# Designing a nanobody against a Tenacibaculum lipocalin

The target is a lipocalin family protein from Tenacibaculum.

Target sequence: MKKTILKTMVLAISSLYFTSCSSSDEEPTSNLELSGIWKYQQKLVDGVDKLDDCQRKSTSNIKANGTFESTFYLETNGDCKIDDNVNGSWKRIDENKFKVVGKDVTINLINANKYELLINNQSNYKEVWIKQ

Starting nanobody, numbered sequentially like the target: QVQLVESGGGLVQAGGSLRLSCAASGFSINVWRMEWYRQAPGKEREGVASIGASGHGTRYADSVKGRFTISRDNAKNTVYLQMNSLKPEDTAVYYCNVGSSKLPGLKLNYWGQGTQVTVSA

Structure prediction before any mutation:
């Protein structure tokens, strides 16, 4: 029966498709979505942005290897100067849960060029970072 | 078991020098801005000096500028305050603490016992 043989071959072909190993969940791939240079856009406390133009020059270079380097600016005597440079580690714990220098935070990627950072049990605090 | 232990205080004549130390344990200071504060009797605690995690962004109260120097040794988890040309007005209990964190979600609300500095005329 020629039709019966065709039905059997289709089922075999279908099972072969399901044995293909393709994953986008690998840790290097998930780390890549946060990697890059980010600019400090807003620090919202009770819905009010606390950053000035000098502080908005601040950057964070987030690397897929689980390290980061941040440069923070602050106005001193009328001049916008580097106030601190911080190097540290970060690690994904879950989909949107991270440890940054050992502290638990939530990072929500709004899109490829914007994330929001939340602190657990501090609903009045949000940071907004934009990809450079 | 976060601890901040201040030491190096004492009695000194006006014009003298002291070096304070702040030993931290239970956390690493290497990502924290560190600050020195003082409290004279009957007054509120006031900031004296501040230093960023990498040593950038040192800041001083006007009353101590040019006389005091803040420094840090992250490998020893320790912060220092070199106090020169001491005045009777510098008499206080001195404390160290973490400053405002630049990193998200990092906050410590902890004070040590401090170290007494007494400057006699």

All structures and binding changes here are computed predictions, not measurements.

## Round 1: Val31Asn

The starting design, our first reference, has no reliable placement on the target, so its CDR1 residue Val31 has no assignable contacts. Checked in silico, Val31Asn looks like a downgrade. The variant cannot be placed reliably either, so contacts offer no explanation.

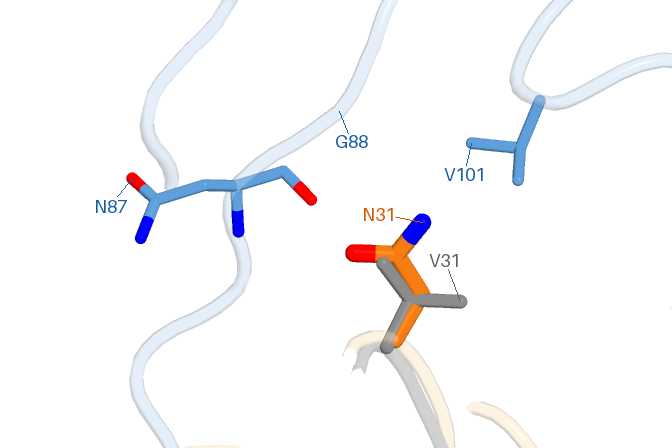
Val31Asn near target Asn87, Gly88 and Val101 (blue), with the old side chain gray, the new one orange, and the old binder overlaid on the new pose. Each close-up shows one of several predicted models, with close polar atoms joined by dashes; only those that persist from model to model count as bonds in the text.

## Round 2: Leu106Gln

In CDR3, Leu106, also without assignable contacts, becomes glutamine. The variant shows reduced predicted binding. Its placement remains uncertain, leaving the cause open, and the starting design stays the reference.

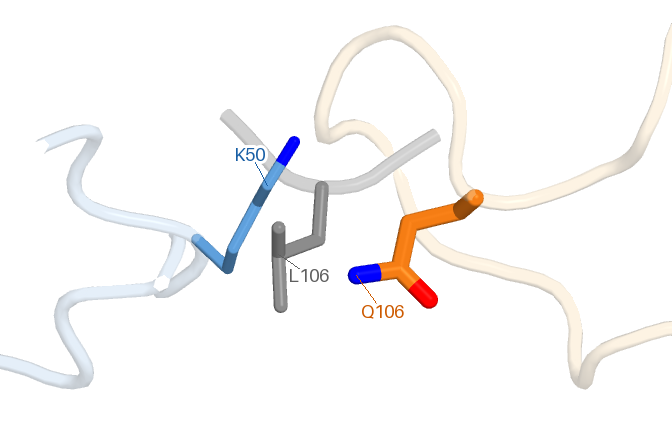
Leu106Gln near target Lys50, with the old binder overlaid on the new pose.

## Round 3: Lys102Tyr

Lys102Tyr replaces a flexible, charged CDR3 residue whose partners are unknown. It is a predicted gain for binding and becomes the reference.

The nanobody now has a credible pose. Its Tyr102 rests against target Phe72, Asp83 and Asp84 and hydrogen-bonds to Asp83. A ring bearing a hydroxyl plausibly suits this partly aromatic, partly acidic patch.

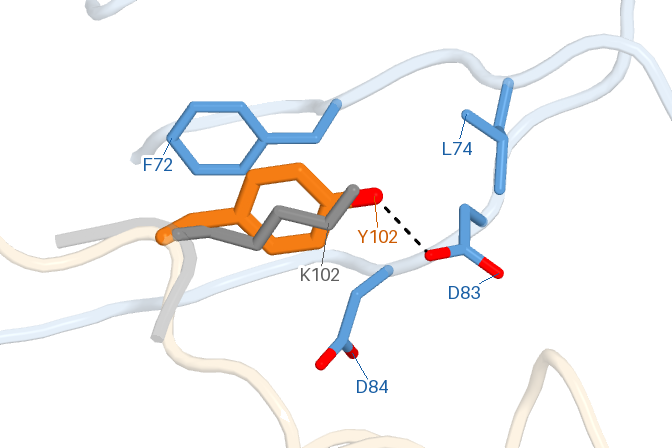
Lys102Tyr with target Phe72, Leu74, Asp83 and Asp84.

## Round 4: Ala53Val and Leu106Val

Two binder residues become valine: Ala53 in CDR2, whose backbone hydrogen-bonds to target Asp84, and Leu106, which lies against target Lys103. The variant is predicted to bind far worse. No dependable pose remains; valine's branching near the backbone may fit poorly, but neither swap can be blamed alone.

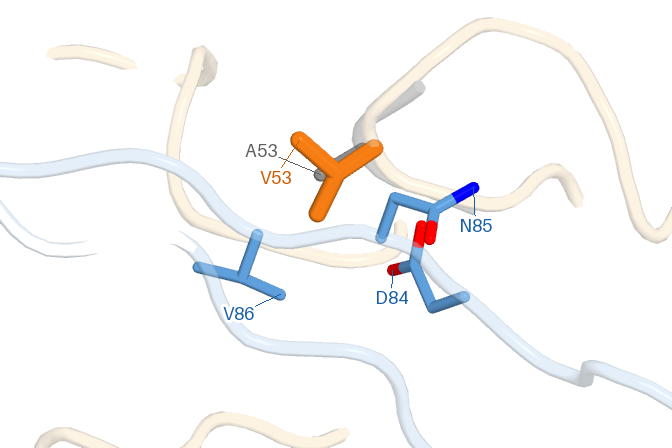
Ala53Val near target Asp84, Asn85 and Val86, with the variant overlaid on the earlier pose.

## Round 5: Pro104Arg and Gly105Trp

Binder Pro104, which contacts target Leu117 and Ile119, becomes arginine, while Gly105, which only grazes Ile119, becomes tryptophan. The modelled hold is tighter, and both swaps enter the reference.

Trp105 covers target Val100, Lys103, Val105, Leu117 and Ile119 and hydrogen-bonds to the Val100 backbone. Arg104 leans on target Tyr125, though near the like-charged Lys43. Binder Arg33 loses its hydrogen bond to the target Asp83 backbone. Burying more nonpolar surface probably outweighs these costs, but this round cannot divide the credit.

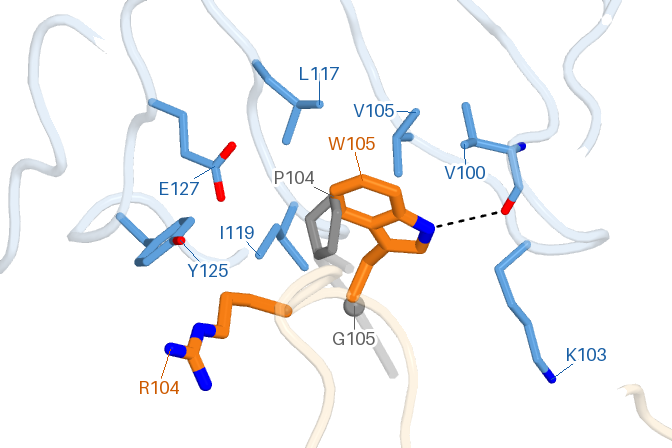
Pro104Arg and Gly105Trp with target Val100, Lys103, Val105, Leu117, Ile119 and Tyr125.

## Round 6: Tyr102Gly and Trp105Tyr

Tyr102Gly removes the ring beside target Phe72, and Trp105Tyr changes the one against target Leu117 and Ile119. The mutant is expected to bind far less avidly than the reference. Its placement becomes uncertain, suggesting that at least one original ring anchors the interface.

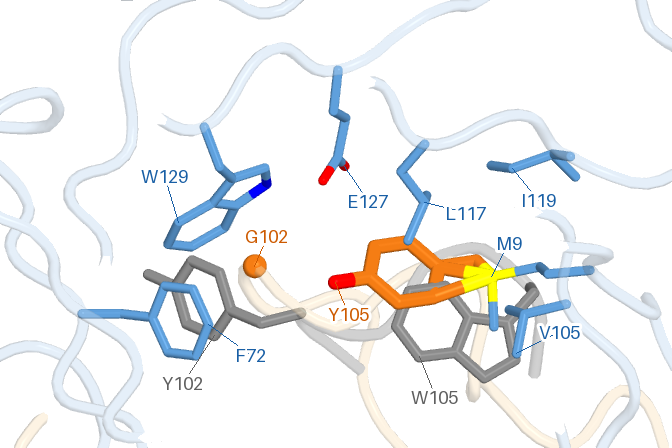
Tyr102Gly and Trp105Tyr with target Phe72, Val105, Leu117 and Ile119.

## Round 7: Arg104Ile

Binder Arg104, against target Tyr125 and near Lys43, becomes uncharged isoleucine. In silico, this looks like a large downgrade.

Ile104 finds no consistent partner, and binder Trp105 loses its hydrogen bond to target Val100. Arginine's reach apparently matters more than any repulsion from Lys43.

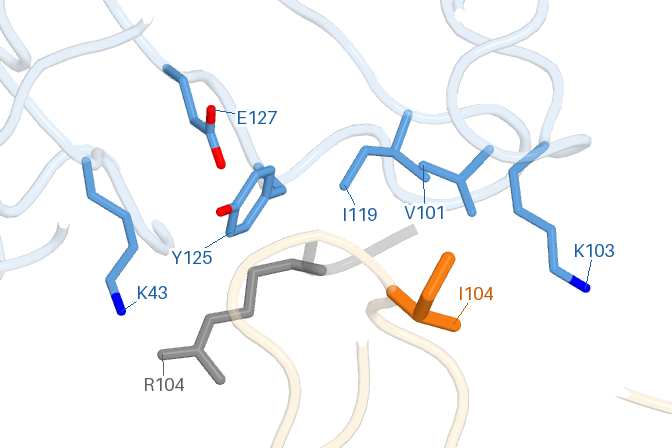
Arg104Ile with target Lys43, Ile119, Tyr125 and Glu127.

## Round 8: Trp105Leu

Binder Trp105, spanning the hydrophobic patch around target Val100 and Leu117, becomes leucine. The variant shows sharply reduced predicted binding and cannot be placed reliably. Hydrophobicity alone seems insufficient: leucine lacks both tryptophan's broad face and its ring hydrogen-bond donor.

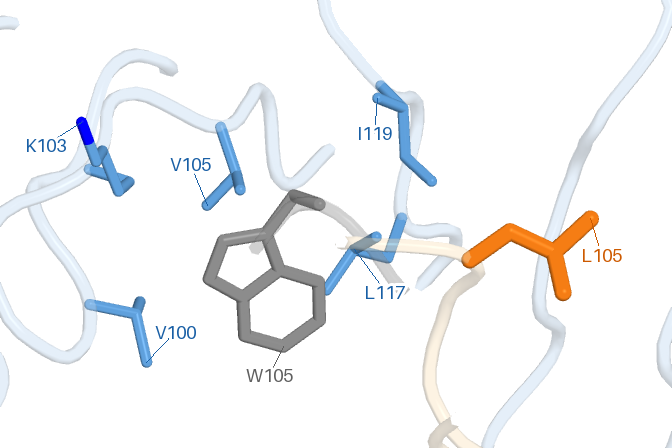
Trp105Leu near target Val100, Val105, Leu117 and Ile119, with the variant overlaid on the earlier pose.

## Round 9: Asn30Gly and Leu103Phe

Binder Asn30, which brushes target Asn87, becomes glycine; Leu103, seated against target Phe68 and Val86, becomes phenylalanine. The pair is a large predicted loss for binding, with no trustworthy pose. A floppier CDR1 or a crowded position 103 could be responsible.

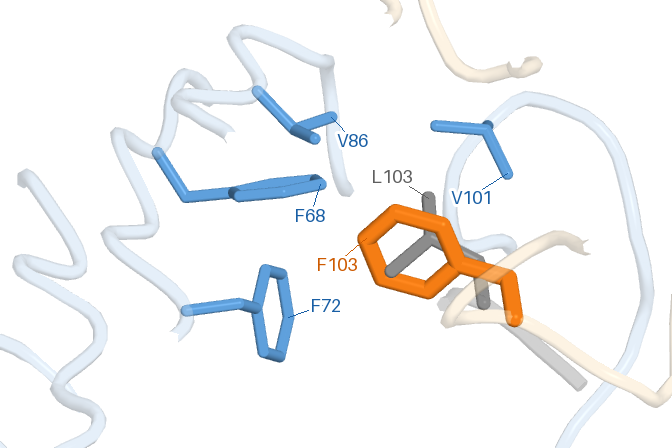
Leu103Phe with target Phe68, Phe72, Val86 and Val101.

## Round 10: Ser54Asp

Binder Ser54 hydrogen-bonds to target Asp84 through both backbone and side chain, and also touches Asn85 and bonds to its backbone. The Ser54Asp variant is predicted to bind much worse.

Asp54 still touches and hydrogen-bonds to Asn85, and binder Arg33 regains its bond to target Asp83. However, the bonds to Asp84 give way to neighbouring negative charges, the likely cause.

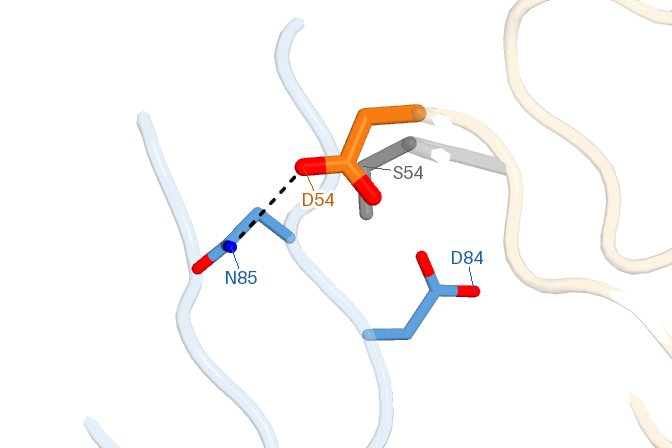
Ser54Asp with target Asp84 and Asn85.

## Round 11: Val31Thr and Leu103Ile

Binder Val31, against target Val86 and Val101, becomes threonine, and Leu103, against target Phe68 and Val86, becomes isoleucine. The computed hold is far looser, and the pose is no longer dependable. Both swaps roughly preserve size, so added polarity at 31 or shifted branching at 103 may be the trouble.

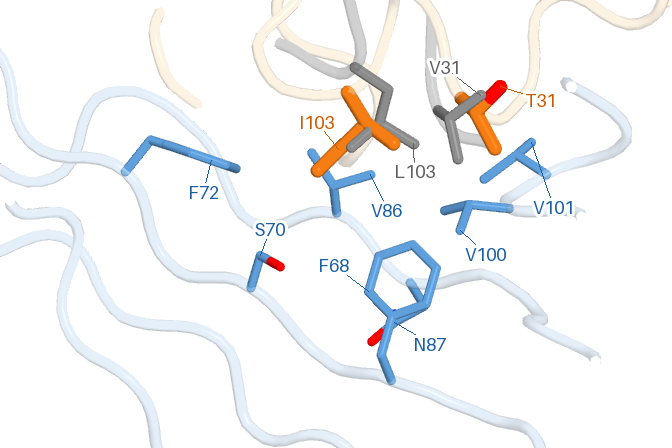
Val31Thr and Leu103Ile with target Phe68, Phe72, Val86 and Val101.

## Round 12: Gly52Arg and Ser54Ala

Binder Gly52, in faint contact with target Asp84, becomes arginine, while Ser54, bonded to target Asp84 and Asn85, becomes alanine. The mutant is expected to bind far less avidly than the reference.

Arg52 contacts Asp84 and gives target Asp83 a salt bridge and a hydrogen bond to its backbone. Ala54 keeps its backbone bond and packing but loses serine's other bonds, and binder Trp105 loses its bond too. These losses may outweigh the new salt bridge, though the swaps are not separated.

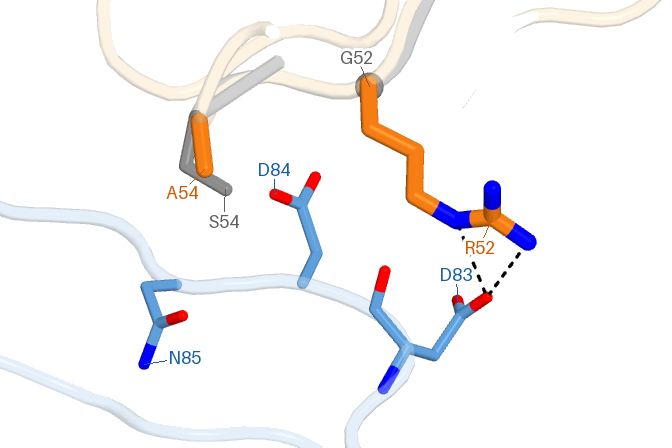
Gly52Arg and Ser54Ala with target Asp83, Asp84 and Asn85.

## Round 13: Leu106Gln

Leu106Gln returns, now in a reference where the leucine lies against target Lys103. Checked computationally, it looks like a major downgrade.

Gln106 only skims target Lys103 and Gln122. Binder Gly57 gains a backbone bond to target Asp83, and Arg104 no longer sits near target Lys43, but Trp105 loses its hydrogen bond. Leucine may help seat the neighbouring tryptophan.

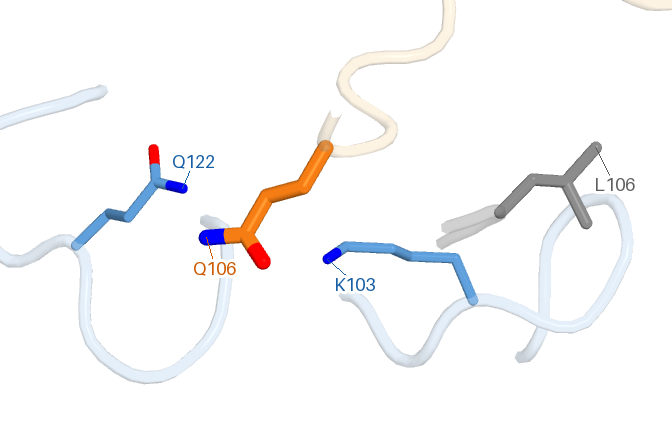
Leu106Gln near target Lys103 and Gln122, with the old binder overlaid on the new pose.

## Round 14: Leu103Met

Binder Leu103, against target Phe68 and Val86, becomes methionine. The variant shows greatly reduced predicted binding and has no reliable placement. This lone swap suggests that leucine's shape matters, consistent with the paired phenylalanine and isoleucine swaps.

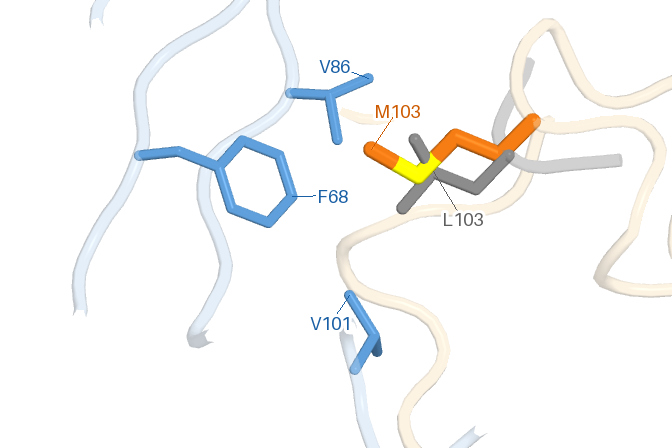
Leu103Met with target Phe68, Val86 and Val101.

## Round 15: Ser100Pro

Binder Ser100, in CDR3, makes no lasting target contact. Ser100Pro is a predicted gain for binding and joins the reference.

Pro100 has no steady partner either, although binder His56 now meets target Ile82. Direct contacts at position 100 do not explain the gain; proline may stiffen the loop in a useful shape.

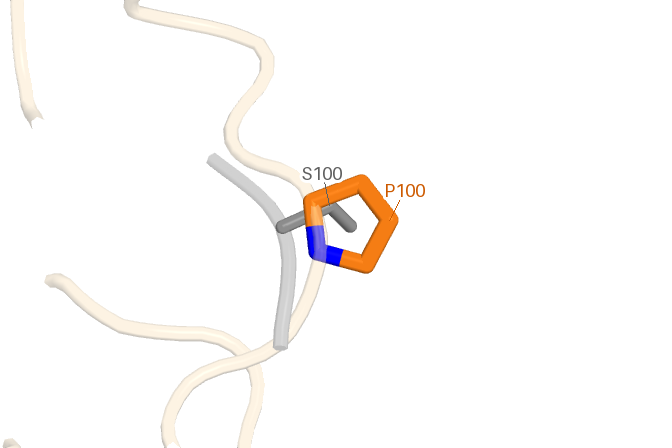
Ser100Pro, with no target residue near enough to draw.

## Round 16: Tyr102Val

Binder Tyr102, against target Phe72, Asp83 and Asp84, becomes valine. The variant is predicted to bind far worse.

Val102 still touches Phe72 and Asp84, and binder Leu103 now reaches Phe72, but position 102 loses both its packing and its hydrogen bond with Asp83. Tyrosine's length and hydroxyl probably make the difference.

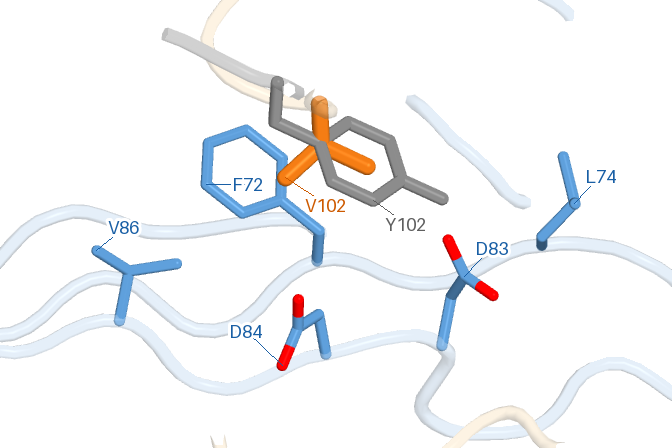
Tyr102Val with target Phe72, Asp83 and Asp84.

## Round 17: Tyr102Trp and Trp105Gln

Binder Tyr102, bonded to target Asp83, becomes tryptophan, and Trp105, on the patch around target Val100, becomes glutamine. The modelled hold is much looser, with no credible pose. Tryptophan may be too bulky at 102, or glutamine too small and polar at 105.

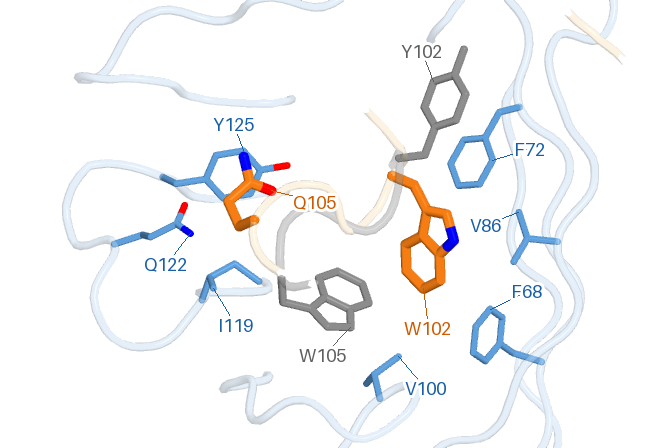
Tyr102Trp and Trp105Gln with target Phe68, Phe72, Val100 and Ile119.

## The resulting design

The best design comes from round 15 and carries Ser100Pro, Lys102Tyr, Pro104Arg and Gly105Trp. It is predicted to bind far better than the start, with a confidently modelled interface.

Final sequence: QVQLVESGGGLVQAGGSLRLSCAASGFSINVWRMEWYRQAPGKEREGVASIGASGHGTRYADSVKGRFTISRDNAKNTVYLQMNSLKPEDTAVYYCNVGPSYLRWLKLNYWGQGTQVTVSA

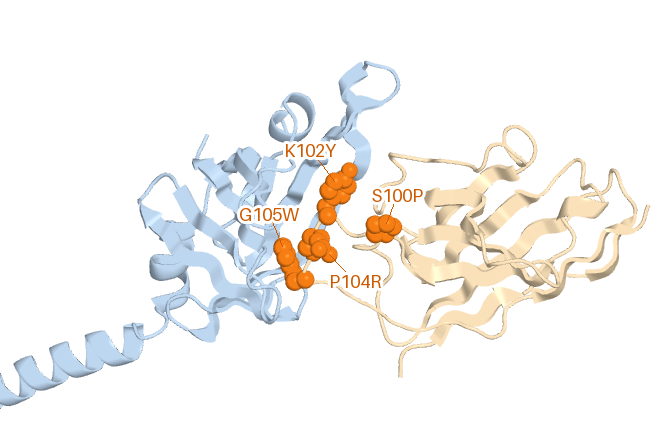
The final complex, with the target pale blue, the binder pale orange and side chains that differ from the start as orange spheres.

## What this target wants from a binder

In CDR3, the predictions favor two aromatic residues that both pack and hydrogen-bond: Tyr102 at target Phe72 and Asp83, and Trp105 across the hydrophobic patch around target Val100, Leu117 and Ile119. Around them they favor Leu103 against target Val86, a long Arg104 reaching target Tyr125, Leu106 against target Val101 and Lys103, and proline at binder position 100. In CDR1, nonpolar Val31 covers target Val86 and Val101.

The target's acidic strand calls for polar partners. Its Asp83 forms salt bridges with binder Arg33 and Arg59 and a backbone bond with Gly57. Its Asp84 bonds to the binder's Ala53 backbone and to Ser54, where a small hydroxyl-bearing side chain is favored.

The predictions disfavor negative charge beside target Asp84, smaller replacements for either aromatic anchor, and swaps that unsettle Trp105's hydrogen bond. Even conservative hydrophobic swaps at binder position 103 fare poorly, suggesting that shape matters here as much as chemical class.